# Fitting a helical minibinder to a greasy site with polar edges

This site poses a problem of mixed chemistry. Leucine, methionine and aromatic side chains need a nonpolar partner, while the charged and amide groups around them need either water or a hydrogen bond in its place. The target is the CxC ATPase DNA modification system associated small protein from Sphingobacteriaceae, and the binder is a 91-residue helical minibinder.

Target sequence: MIHKKIKSAIEAAVAQEGQPPELAAKLVAWMEQLMEGNEDIADQETYRRRTGVCFETTIVNNDLTE

Starting binder: MSEELKRAFEEEILAELDQGMSLEEVIRAKKTYKESRKLFKRALKEAEEAAKAAGAPPDQVEIMQFIFRILILKANIFIRLSKKEIKKLRN

All structures and binding outcomes here are predicted, not measured. Each trial makes substitutions in the binder and is compared with the current lead, initially the starting design.

## Helix 2 and the hydrophobic core

Trial 1 is L39Y/F68N. Binder L39, on helix 2, rests against target A13, V14, E17, Q19 and L23, while F68, on helix 3, covers target I10, L27 and M31. In silico, affinity declines sharply. The tyrosine leaves target A13 and V14 and reaches T58, and the asparagine finds no lasting partner. Putting an amide against a greasy patch is probably costly, though the tyrosine may share the blame.

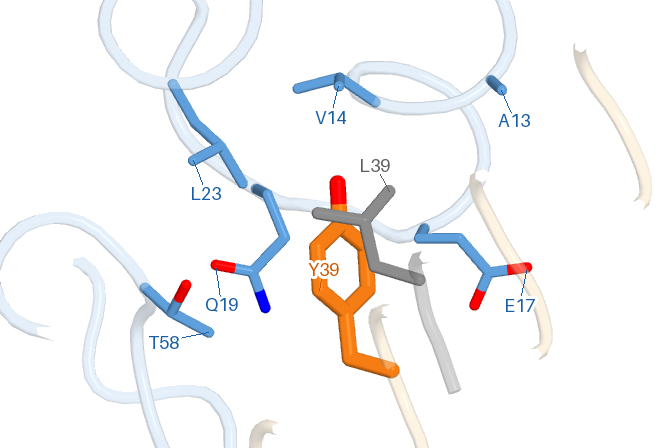
L39Y near target A13, V14, E17, Q19, L23 and T58, with the old side chain gray, the new one orange and target residues blue. Only one of the repeated predictions is pictured each time, with dashes for its possible hydrogen bonds; the description keeps to bonds found in a majority of the models.

Trial 2, A43Q/F68N, pairs the same replacement of the core phenylalanine with a change at helix 2's A43, which only grazes target A13. The binder ends up binding far worse in the prediction. Glutamine packs against target A13, but the asparagine again makes no steady contact. As the substitution common to both trials, F68N is the main suspect.

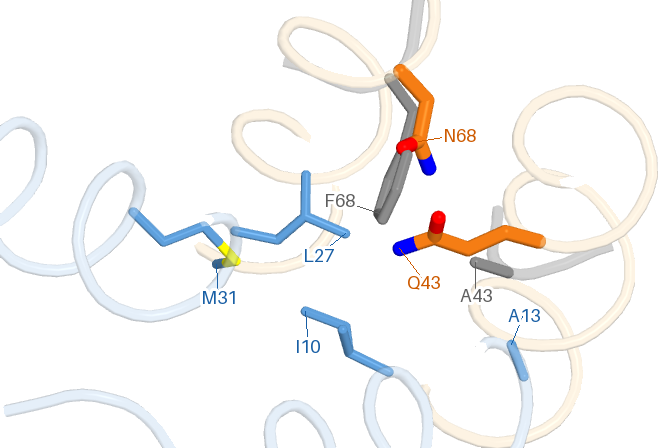
A43Q/F68N with target I10, A13, L27 and M31.

Trial 3 is E46M, at a helix 2 position that brushes target A9, A13 and Q16. Modelled in complex, this variant seems no different as a binder. Methionine settles against target A12, A13 and Q16, so extra nonpolar contact on this edge apparently buys little.

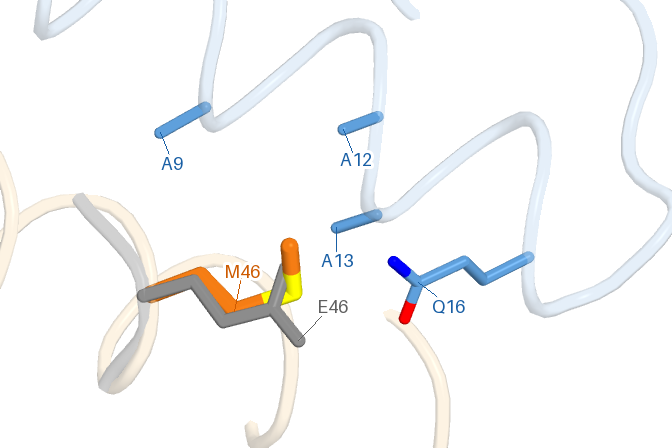
E46M beside target A9, A12, A13 and Q16.

Trial 4 is P57L/F68L. Binder P57, in the loop before helix 3, skims target H3, and F68 sits on the I10/L27/M31 patch. Computed affinity is on par with the current lead, which remains the starting design. L57 has no stable contact, while L68 keeps target L27 and M31 but loses I10. A sizeable hydrophobe seems able to stand in for the ring.

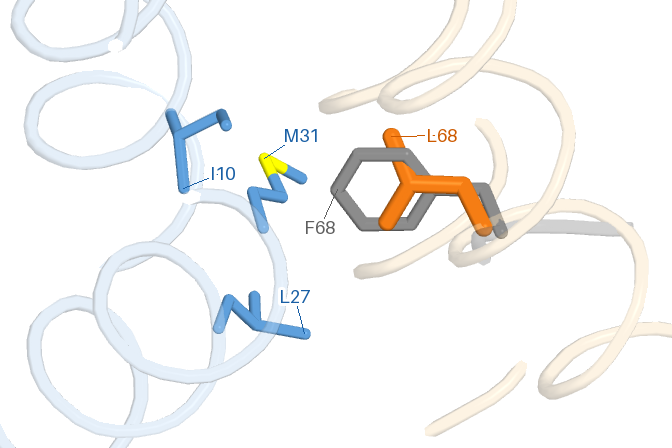
F68L against target I10, L27 and M31.

## The Y47 face and the T58 loop

Trial 5 is A8S/I67V. Binder A8, on helix 1, hardly reaches target Q44, and I67, on helix 3, lies against target W30, M31 and L34. The binder is predicted to bind better, and both substitutions are carried forward. Serine hydrogen-bonds to target Q44 and R48, while valine keeps W30 and M31 but releases L34. The new polar contacts could help, as could an easier fit in the core; this trial cannot separate them.

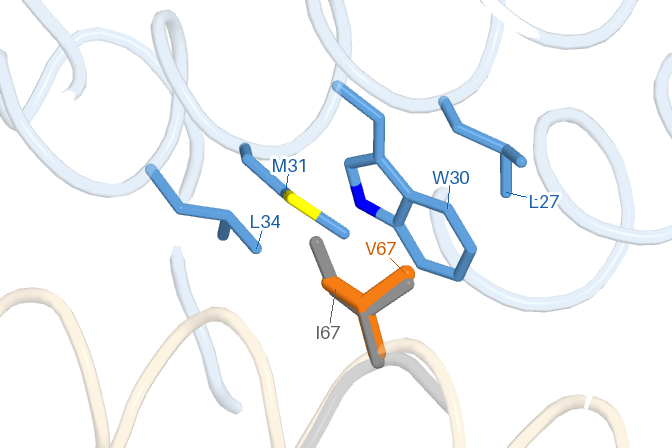
I67V among target L27, W30, M31 and L34.

Trial 6 is L5I/T32V. Binder L5, on helix 1, leans on target Y47, and T32, on helix 2, meets target T58. The modelled variant looks like a stronger binder and becomes the current lead. Isoleucine stays on Y47, valine touches both T58 and V60, and binder S8 adds a hydrogen bond to target Y47. Swapping threonine's hydroxyl for a methyl plausibly suits this fairly nonpolar loop, although helix 1 may contribute too.

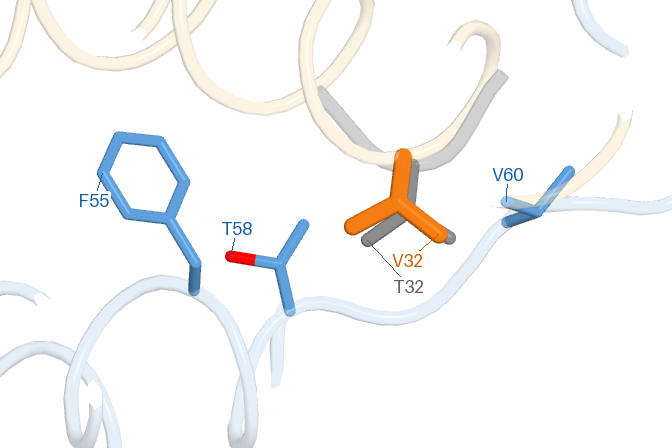
T32V next to target F55, T58 and V60.

Trial 7 is K31P/K38N, both on helix 2. Binder K31 lies against target V60, and K38 forms a salt bridge with target E17. Predicted affinity falls far below that of the current lead. Neither new residue holds a contact, and binder V32 and S36 lose their packing and hydrogen bond, respectively, with target T58. Proline lacks the backbone NH a helix needs, so distortion may compound the lost charge pair.

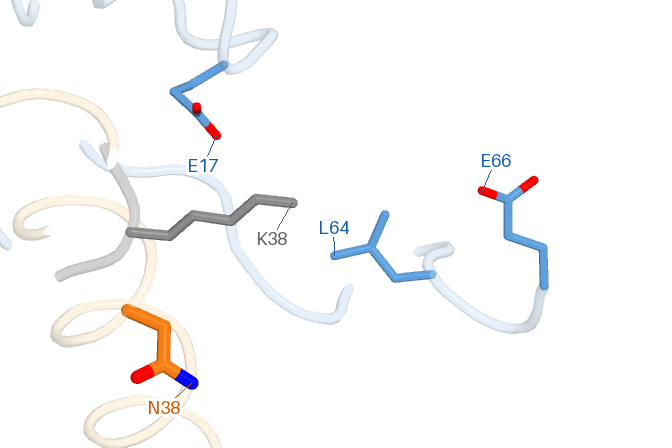
K38N with target E17, L64 and E66.

Trial 8 is S36G. This helix 2 serine packs against target F55 and T58 and hydrogen-bonds to T58. The binder ends up with better predicted binding, so the glycine is kept. It makes only faint contact itself, but binder E35 now reaches target V60 and F40 reaches L23, while V32 lets go of V60. Glycine usually destabilizes a helix, yet here removing the side chain may let the surfaces seat better, outweighing the lost hydrogen bond.

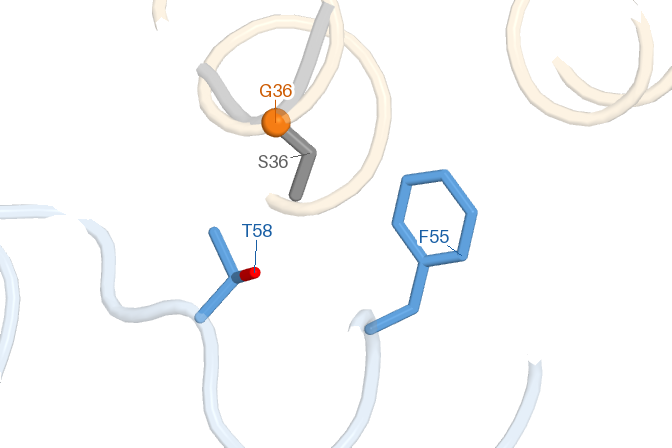
S36G facing target F55 and T58.

## Polar edges around Q44 and E17

Trial 9 is S8L/R42T. Binder S8 hydrogen-bonds to target Q44, Y47 and R48, while R42, on helix 2, hydrogen-bonds to target Q16 and forms a salt bridge with E17. In the model, the variant appears to be a weaker binder. Leucine packs on Q44 and Y47 without hydrogen bonds, and threonine offers a neutral hydrogen bond to E17. Weakening both polar edges together may be the cause, though binder I70 also slips off target W30 and Y47.

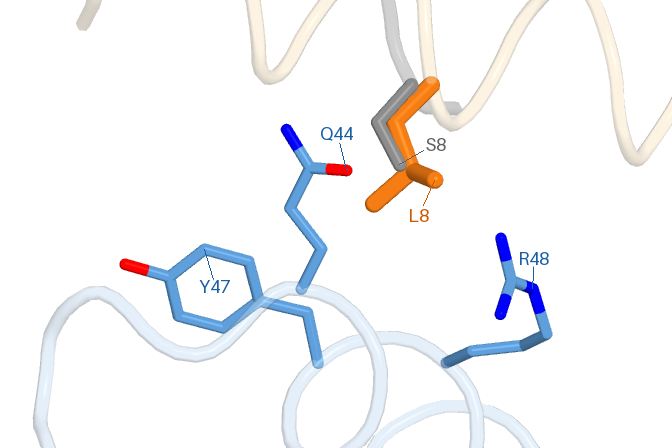
S8L near target Q44, Y47 and R48.

Trial 10 is I5F, at the helix 1 position resting on target Y47. In silico, affinity matches the current lead. Phenylalanine also packs on Y47, while binder I70 loses target W30 and Y47. The position seems to accept varied hydrophobes without rewarding extra bulk.

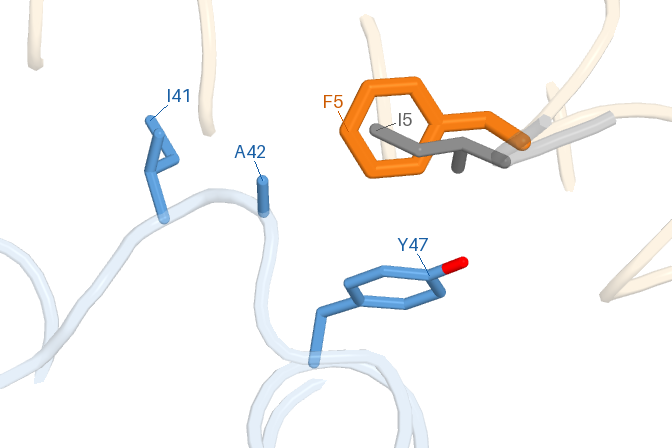
I5F alongside target I41, A42 and Y47.

Trial 11 is R42S alone, replacing the arginine that engages target Q16 and E17. The binder is expected to bind about as well as before. Serine scarcely reaches E17, so the arginine's salt bridge looks dispensable, perhaps because water competes for it and binder K38 still pairs with E17.

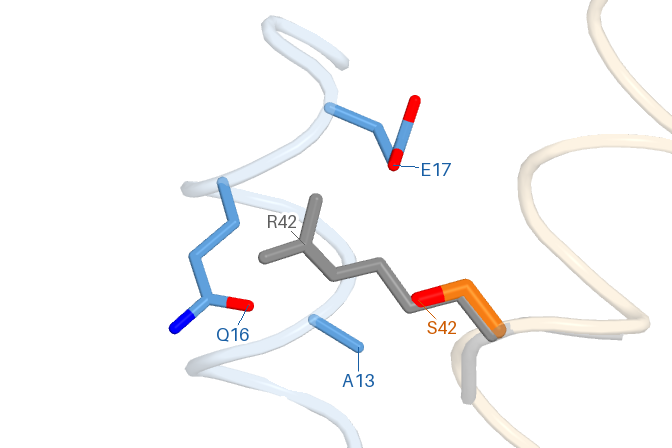
R42S with target A13, Q16 and E17.

## The core and its rim

Trial 12 is A43P/F68V. Binder A43 sits just off target A13, and F68 covers target I10, L27 and M31. The modelled complex suggests a weaker binder. Proline contacts target A13 and E17, while valine makes no consistent contact. Valine may be too short for a patch that leucine still reaches, but a mid-helix proline is a competing explanation.

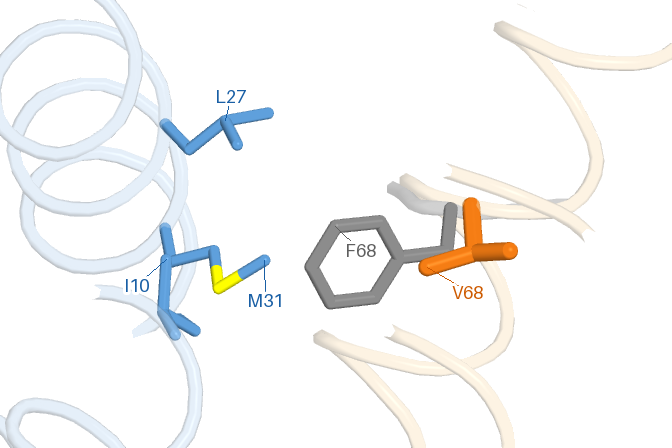
F68V opposite target I10, L27 and M31.

Trial 13 is S8W, replacing the serine that hydrogen-bonds to target Q44, Y47 and R48. Computed affinity is level with the current lead. Tryptophan spreads over target A42, D43, Q44 and Y47, and its broad packing may repay the lost bonds. Since S8W and R42S are each tolerated, neither set of polar contacts seems essential alone, and the cause of the decline in trial 9 remains uncertain.

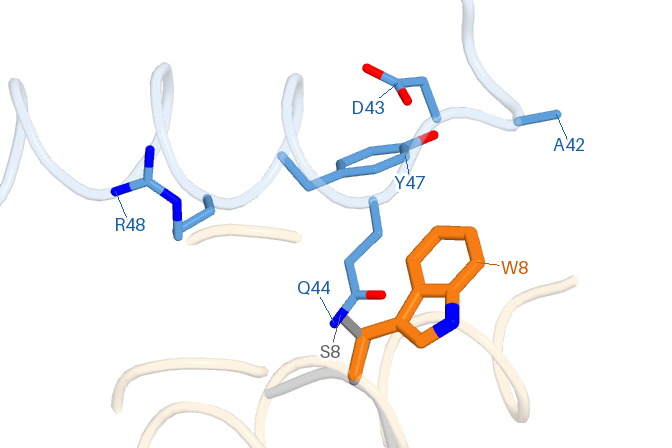
S8W over target A42, D43, Q44, Y47 and R48.

Trial 14 is K38R/E46S. Binder K38 packs and pairs with target E17, while E46 lightly touches target A9, A13 and Q16. Predicted binding ends up much as before. Arginine preserves the salt bridge and serine only grazes target A9, suggesting that either positive side chain serves at position 38.

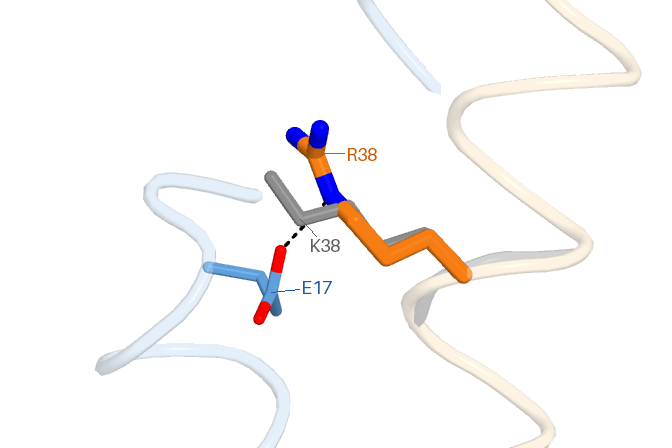
K38R and target E17.

Trial 15 is E46N/V67I. Binder E46 has those same light contacts, and V67 packs on target W30 and M31. This variant is modelled as a weaker binder, so the current lead stands. Asparagine stays peripheral and isoleucine regains target L34, but binder V32 loses target T58 and K38 loses its salt bridge. Because position 46 tolerates other changes, I suspect the larger core residue shifts the binder, though that is not tested alone.

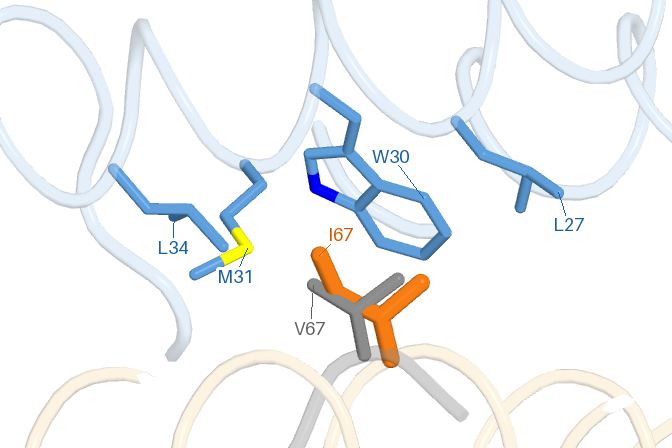
V67I among target L27, W30, M31 and L34.

Trial 16 is E12S, where a helix 1 glutamate lies against target R48. In silico, affinity is on par with the current lead. Serine keeps the contact, so a negative charge here appears unnecessary.

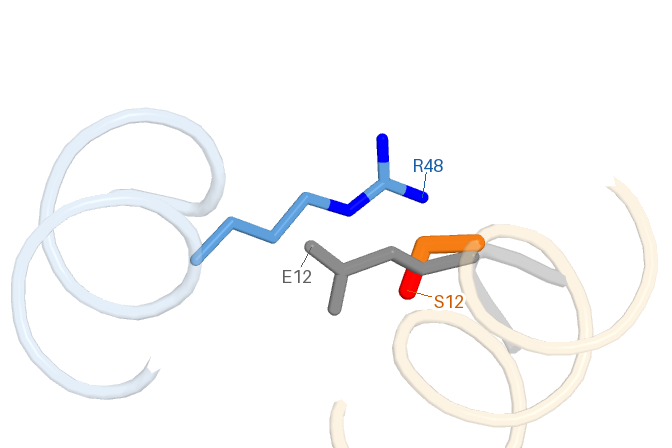
E12S beside target R48.

## What this target wants

The best design overall comes from trial 8. It carries L5I/A8S/T32V/S36G/I67V and is predicted to bind far better than the start, with a confidently modelled interface.

Final binder: MSEEIKRSFEEEILAELDQGMSLEEVIRAKKVYKEGRKLFKRALKEAEEAAKAAGAPPDQVEIMQFVFRILILKANIFIRLSKKEIKKLRN

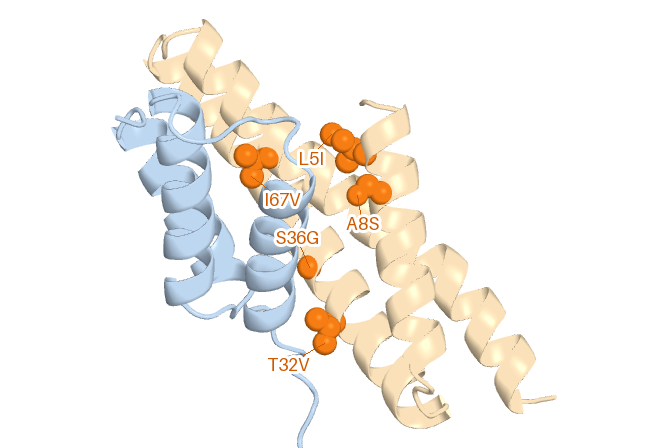
The final complex, with the target pale blue, the binder pale orange and side chains that differ from the start as orange spheres.

The predictions favor a closely fitted hydrophobic core. Binder position 68 wants phenylalanine or leucine against target L27 and M31, and valine appears preferable to isoleucine at 67. Binder L39, F40 and L71 pack around them, with Y33 on target F55, although their individual importance is not isolated. Facing target F55 and T58, glycine beats serine at 36, the only predicted gain traced to a single substitution, and the best design has valine nearby at 32.

At the edges, the models favor a hydrophobe at binder position 5, serine or tryptophan at 8, and probably a positive charge at 38 for target E17. Positions 12, 42 and 46 look more forgiving. On these predictions, avoid a polar or short side chain at 68, proline within helix 2, and stripping both polar edges at once, remembering that each warning rests on paired substitutions.